The binder covers a largely hydrophobic surface on the head-tail adaptor protein of Aurantimonas coralicida, formed by the N-terminal tail, the helical stretch after it and neighbouring strands. It is a 71-residue minibinder that lays two helices across this surface. The structures and the effects reported here are all computed, with nothing measured in a laboratory.

Target sequence: MTIDFAGLLDAPAYEIFGVEAVLTPVGRLPLTLDVLNHIVEVEEAGDSGVVVPTVRPAVDLQLADLAPAGFGREDLVKAEVTFGGVRYRVLATAPTSNARELRLILIEDA

Starting binder: MSKKEKELKIALKEKLRKLFKEQIKLIIKLAGEYGVPDKELIKIINEFIKAMKEIKEVFEEIEEELEKKKQ

Predicted complex (target, then binder):
Amino acid sequence: MTIDFAGLLDAPAYEIFGVEAVLTPVGRLPLTLDVLNHIVEVEEAGDSGVVVPTVRPAVDLQLADLAPAGFGREDLVKAEVTFGGVRYRVLATAPTSNARELRLILIEDA
Amino acid sequence: MSKKEKELKIALKEKLRKLFKEQIKLIIKLAGEYGVPDKELIKIINEFIKAMKEIKEVFEEIEEELEKKKQ
């Protein structure tokens, strides 16, 4: 039996440090999953067209958690994400340090 | 809870998560270098996971004590 030791690390991190979120892609049914909450700096074009660093909320999720709902990465753009009583919208997806996880860059929806 | 306190909690949890992952990566790397059997490595990883759960519980207890002092 071959053991994926790196994979043993992923799920416990979400169990220990994660928060429960509801992910609702555009036109799809909501999916409840655990996510890791982050604050990230991203480069965005401002109104002047100049690229500036912007601080945004972000979450990481496990791609395996999307499989039962059949969501792909492309389904997540503009998706709604709710956690901690706050509603967010996905601006972009980004890779993480491994292929099993995905980062969602968020903007708070009033 | 203030916005600053929420941001500090997020940052603290992120630092703890990064520490957790870096220590496990190091454990796996060293185990490979020393030829630790897979069965023993699983045990070591599970003990570290247990320890991290206990540490998180201690932090939650400390947060509850600090909230009581604010009242």

Binder helix 1 runs from the target's Leu36–Ile39 strand, past Phe17 and Leu9, to Phe5. Helix 2 returns from target Ile3 towards Glu15 and Ile16. Every substitution is in the binder, and each trial builds on, and is compared with, the best design so far.

In trial 1, p.Ile42Leu in helix 2 leaves computed binding about level. Isoleucine rests against target Ile3, whereas leucine meets Leu8. One hydrophobic partner replaces another, apparently an even trade, and Ile42 is kept.

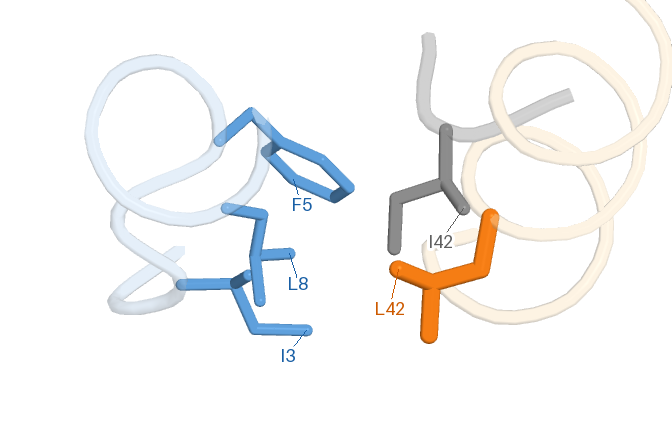
Binder p.Ile42Leu near target Ile3, Phe5 and Leu8, with the old side chain gray, the new one orange and target residues blue. In every panel, a dashed line is a polar contact in that particular model; the text follows the consensus of the predictions, so the two can differ.

Trial 2, p.Glu14Pro in helix 1, is expected to hurt. Glu14 lies against target His38 and hydrogen-bonds to it, but the proline variant cannot be placed reliably on the target. Proline lacks the backbone NH that a helix needs, so distortion of helix 1 is a likely cause. Glu14 stays.

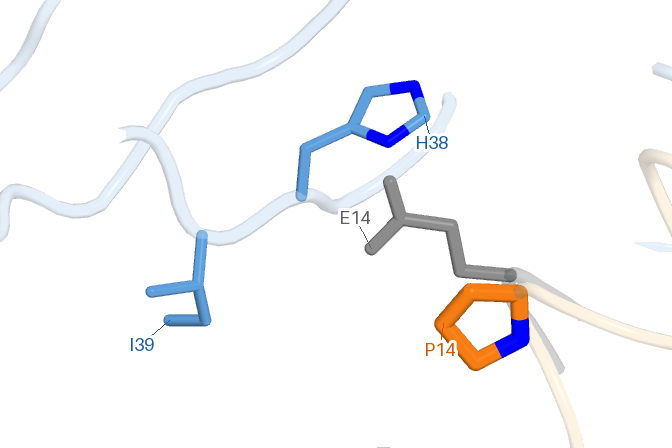
Binder p.Glu14Pro beside target His38 and Ile39.

Trial 3 introduces p.Phe20Asn in helix 1 and gives a poorer predicted binder. The phenylalanine ring covers target Pro12, Ala13, Ile16 and Phe17; with asparagine, the binder's position becomes uncertain. A small polar amide is probably unable to shield this nonpolar patch, and Phe20 is retained.

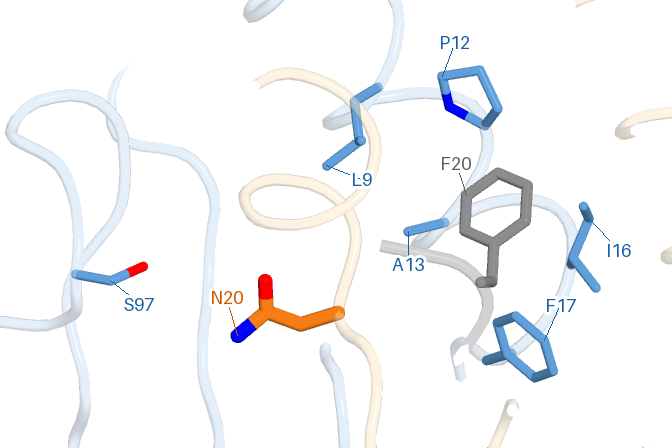
Binder p.Phe20Asn laid onto the earlier design's pose, with target Pro12, Ala13, Ile16 and Phe17 among the residues drawn.

For p.Asp38Tyr in helix 2, trial 4, the predicted effect is neutral. Tyrosine keeps the aspartate's contact with target Ile3 and also reaches Met1. Binder Ile28 gains Ile3 and Ile42 gains Leu8, while Leu41 leaves Phe5. Extra coverage of the target's tail seems to add little, and the substitution is dropped.

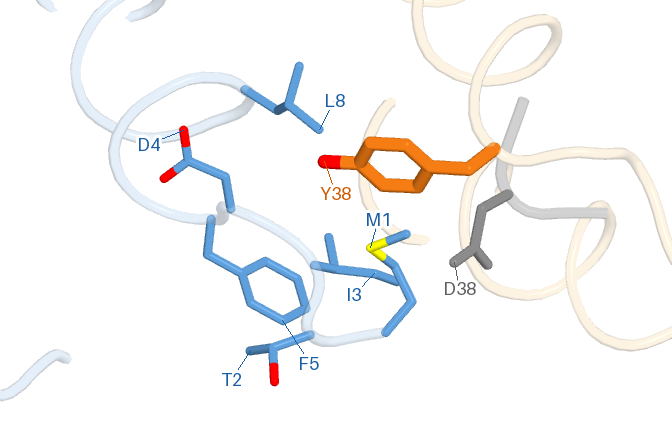
Binder p.Asp38Tyr by the target's N-terminal residues, including Met1, Ile3 and Phe5.

Trial 5 combines p.Ala11Arg and p.Ile24Val in helix 1, and computed binding goes up. Ala11 has no consistent partner, but the longer arginine reaches target Ile39, and binder Glu14 gains a hydrogen bond to that residue's backbone. Valine preserves the isoleucine's contact with target Leu9. A firmer hold on the strand may explain the gain, although neither substitution is tested alone. Both are carried forward.

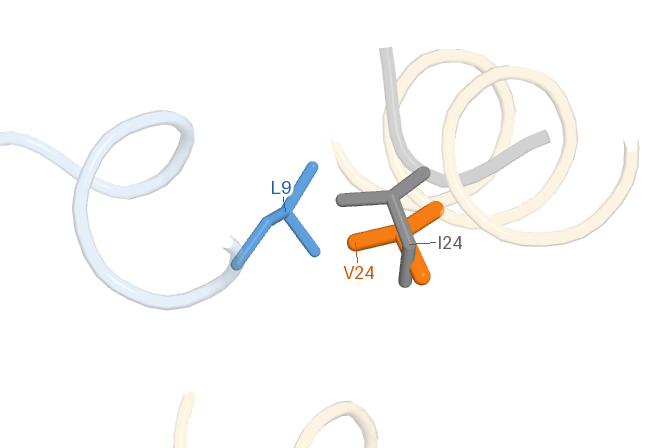
Binder p.Ile24Val next to target Leu9.

In trial 6, the predicted effect of p.Ile49Leu in helix 2 is negative. Both side chains touch target Pro12, but in the variant binder Phe20 loses contact with Ile16. Leucine branches farther from the backbone than isoleucine, and its shape may disturb the packing nearby. Ile49 remains.

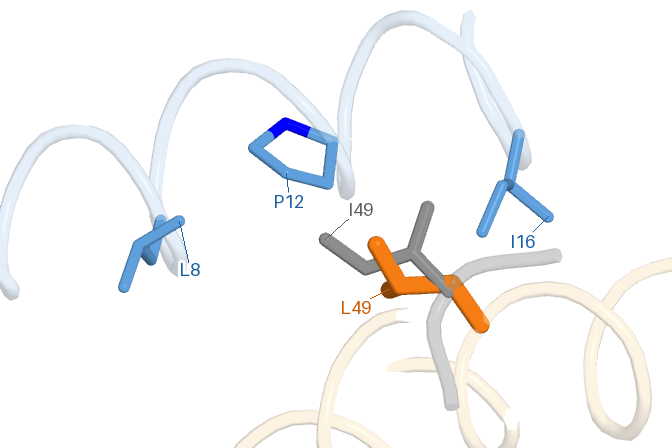
Binder p.Ile49Leu with target Leu8, Pro12 and Ile16.

Trial 7 pairs p.Ile10Ser with p.Arg17Phe in helix 1, and computed binding goes down sharply. Ile10 lies along target Asn37, His38 and Ile39. Arg17 rests on Phe17 and Leu36 of the target and hydrogen-bonds to His38 and the Asn37 backbone. The variant has no dependable binding arrangement. Serine may leave the strand uncovered, or the rigid ring may fit badly; the trial cannot separate these causes, and both substitutions are discarded.

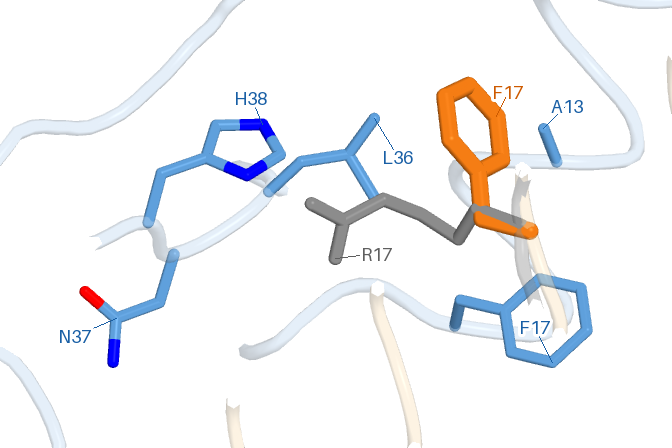
Binder p.Arg17Phe among target Ala13, Phe17, Leu36, Asn37 and His38.

With p.Glu14Asn in trial 8, computed binding is essentially unchanged. Asparagine still touches and hydrogen-bonds to target His38, and its backbone partner is Asn37 instead of Ile39. Binder Phe20 loses Ala13, Ile16 and Phe17, while helix 2 picks up contacts with Phe5, Leu9 and Ile16. These shifts may offset one another, and position 14 appears not to need a negative charge. Glu14 is kept.

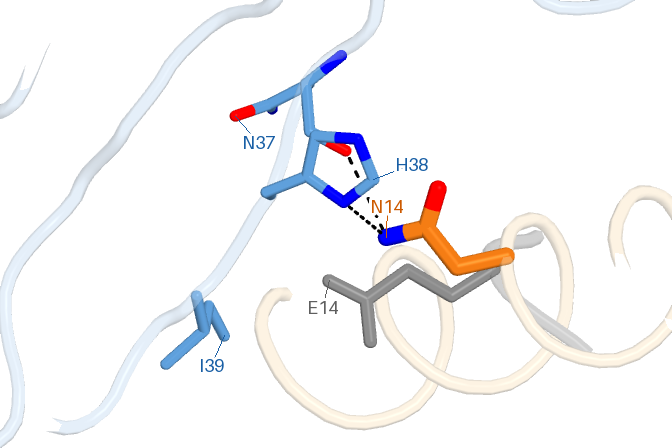
Binder p.Glu14Asn alongside target Asn37, His38 and Ile39.

Trial 9, p.Lys13Gln in helix 1, yields a better predicted binder. Lysine only grazes target Phe17, and glutamine has no lasting contact with the target, though binder Ile49 now reaches Ile16. The contacts do not clearly explain the gain, which may be an indirect result of removing a charge at the interface's edge. Gln13 joins the best design so far.

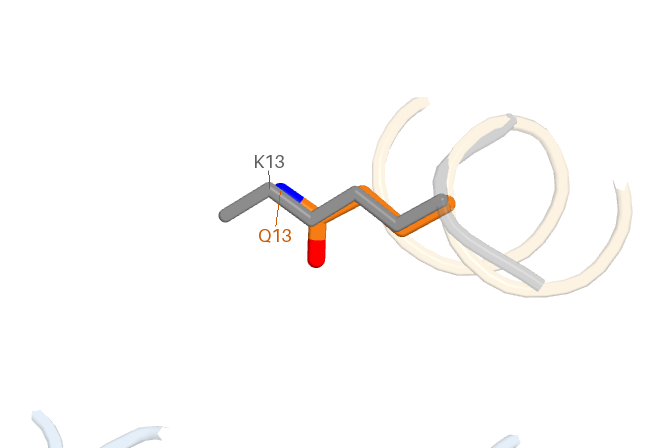
Binder p.Lys13Gln, with no target residue near enough to be drawn.

In trial 10, p.Glu7Pro and p.Lys53Asn together are expected to hurt badly. Glu7 in helix 1 touches target Ile39, while Lys53 in helix 2 lies against Glu15 and Ile16 and forms a salt bridge with Glu15. The variant cannot be positioned with confidence. Proline may disrupt the first helix, and the short, neutral asparagine cannot supply the salt bridge. Either could be responsible, and neither is adopted.

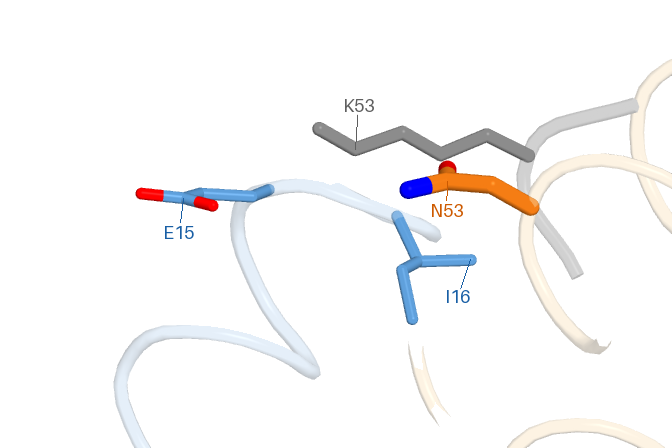
Binder p.Lys53Asn facing target Glu15 and Ile16.

Trial 11 makes p.Ile45Arg and p.Met52Phe in helix 2, with no appreciable predicted effect. Arginine keeps the isoleucine's contact with target Leu8, adds Pro12 and hydrogen-bonds to the Gly7 backbone. Phenylalanine, like methionine, sits on Ile16. Binder Lys56 gains a hydrogen bond to the Ile16 backbone, but it and Phe20 both lose target Phe17. Gains and losses seem to balance, and the pair is set aside.

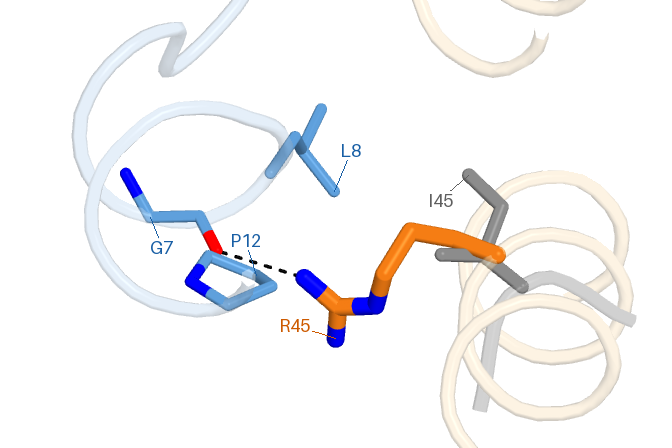
Binder p.Ile45Arg near target Gly7, Leu8 and Pro12.

Computed binding goes down in trial 12 with p.Val36Lys, in the loop between the helices. Valine makes no regular contact with the target and lysine merely brushes Met1, while binder Lys56 gains a hydrogen bond to the Ile16 backbone. These contacts do not account for the decline. Valine may instead help hold the binder's own turn together, and it is retained.

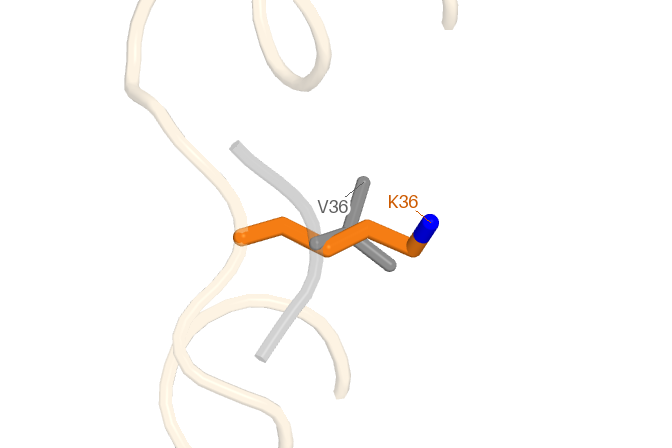
Binder p.Val36Lys, with no target residue close enough to appear.

Trial 13, with p.Glu7Gln and p.Glu14Met, is expected to make little difference. Glutamine touches target Ile39 as glutamate does. Methionine still lies on His38 but gives up the hydrogen bonds to it and to the Ile39 backbone, and binder Arg17 also loses its bond to His38. These polar links therefore look dispensable, at least while the histidine stays covered. Both glutamates remain.

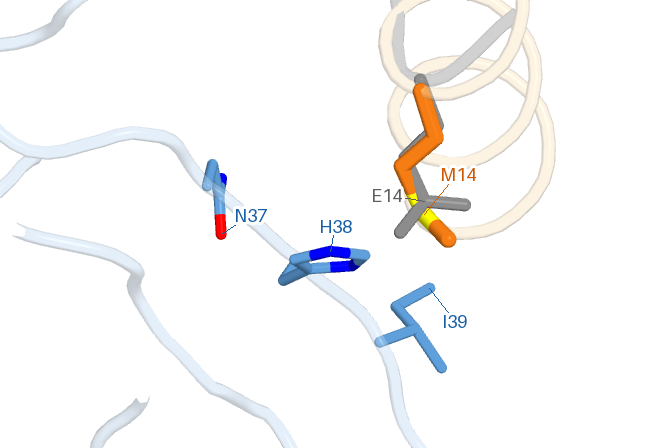
Binder p.Glu14Met beside target Asn37, His38 and Ile39.

Trial 14 combines p.Arg17Leu with p.Ile49Val, and the predicted effect is strongly positive. Leucine keeps the arginine's contacts with target Phe17 and Leu36, without the hydrogen bonds to Asn37 and His38. Valine retains Pro12 and Ile16, and binder Ile28 gains Leu8. A compact aliphatic group may suit the nonpolar site at position 17 because it avoids burying a charge and is less bulky than the phenylalanine of trial 7. Valine, unlike the leucine tried at position 49, preserves branching next to the backbone. The credit cannot be divided, and both substitutions enter the best design so far.

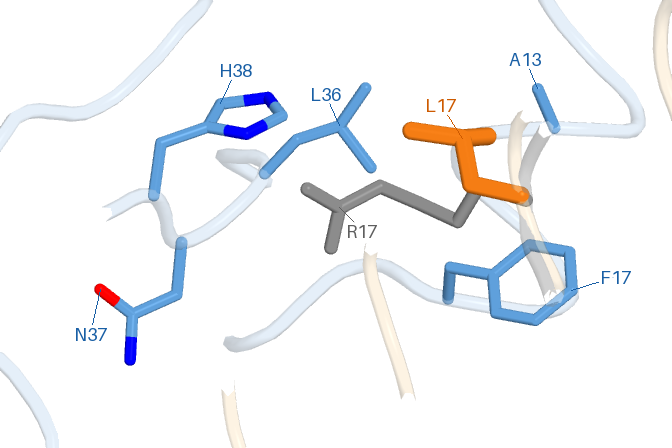
Binder p.Arg17Leu among target Ala13, Phe17, Leu36, Asn37 and His38.

In trial 15, p.Glu7Arg and p.Arg11Lys leave computed binding much as it is. Both positions continue to touch target Ile39, although lysine lacks the backbone hydrogen bond that Arg11 makes there. The tolerated charge reversal at position 7 suggests that the side chain's carbon stem matters more than its tip. The pair is not carried forward.

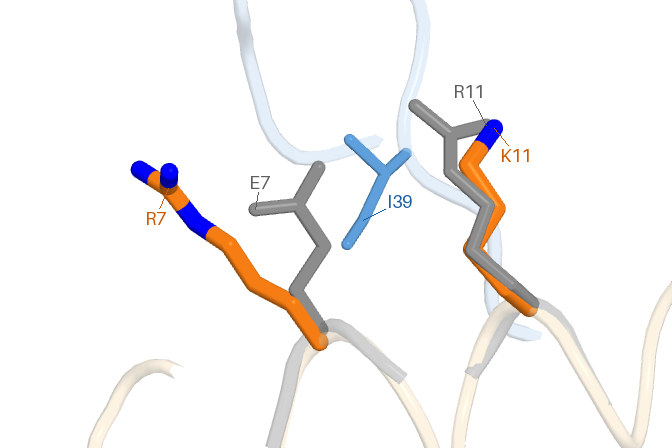
Binder p.Glu7Arg and p.Arg11Lys around target Ile39.

Trial 16 introduces p.Ile28Glu in helix 1 and p.Leu41Phe in helix 2, producing a poorer predicted binder. Ile28 touches target Ile3, Phe5 and Leu8, whereas glutamate keeps only Phe5; position 41 moves from Met1 to Phe5. The binder shifts on the target. Its Leu16 loses Phe17 and its Phe20 loses Pro12 and Ala13, while Gln13 gains Phe17, Leu17 gains Ala13 and Lys21 forms a salt bridge with Asp10. A charge in the hydrophobic cluster, a bulkier neighbour, or both may drive the shift, and neither substitution is kept.

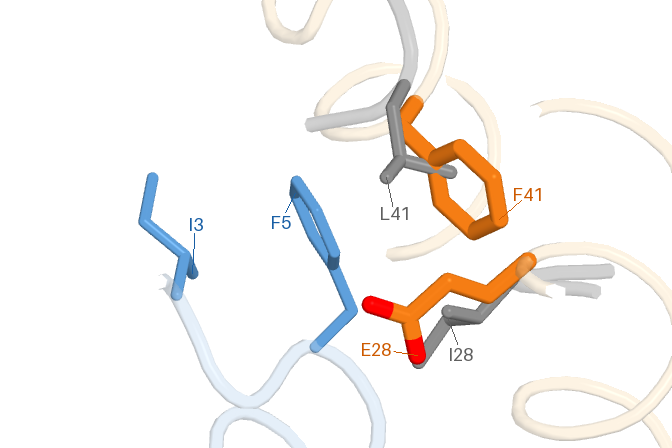
Binder p.Ile28Glu and p.Leu41Phe near target Ile3 and Phe5, with the old binder laid onto the new pose.

The best design overall comes from trial 14 and carries p.Ala11Arg, p.Lys13Gln, p.Arg17Leu, p.Ile24Val and p.Ile49Val. It is a far better predicted binder than the starting design, and its interface is modelled with confidence.

Final binder: MSKKEKELKIRLQEKLLKLFKEQVKLIIKLAGEYGVPDKELIKIINEFVKAMKEIKEVFEEIEEELEKKKQ

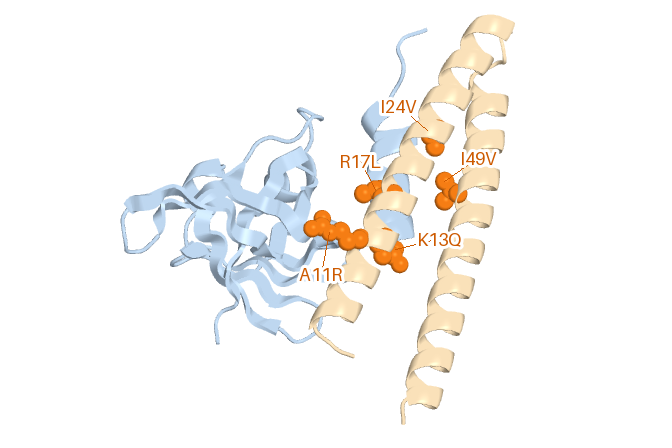
The whole final complex, with the target pale blue, the binder pale orange and side chains that differ from the start as orange spheres.

For this target, the predictions favor a continuous hydrophobic face with well-fitted side chains. At its centre is a large nonpolar residue, binder Phe20, over target Pro12, Ala13, Ile16 and Phe17. Around it, the favored design places Leu17 against target Phe17 and Leu36, Val24 on Leu9, Ile28 among Ile3, Phe5 and Leu8, and Ile10 along the Asn37–Ile39 strand, although these choices are tested only in combinations. Position 49 appears to prefer a β-branched residue over target Pro12 and Ile16.

At the rim, the predictions favor a long side chain at binder position 11 that reaches target Ile39, again on paired evidence, and glutamine over lysine at position 13. The favored design also keeps salt bridges from Lys53 to target Glu15 and from Lys21 to Glu101, though neither is tested in isolation. Binder positions 7, 14, 38, 42, 45 and 52 accept some variation without predicted gain, and extra hydrogen bonds offer no consistent advantage. The predictions argue against proline in helix 1, a small polar residue at position 20, leucine at 49 and lysine at 36. Less certainly, they disfavor polar replacements for Ile10 or Ile28, asparagine at 53 and phenylalanine at 17 or 41.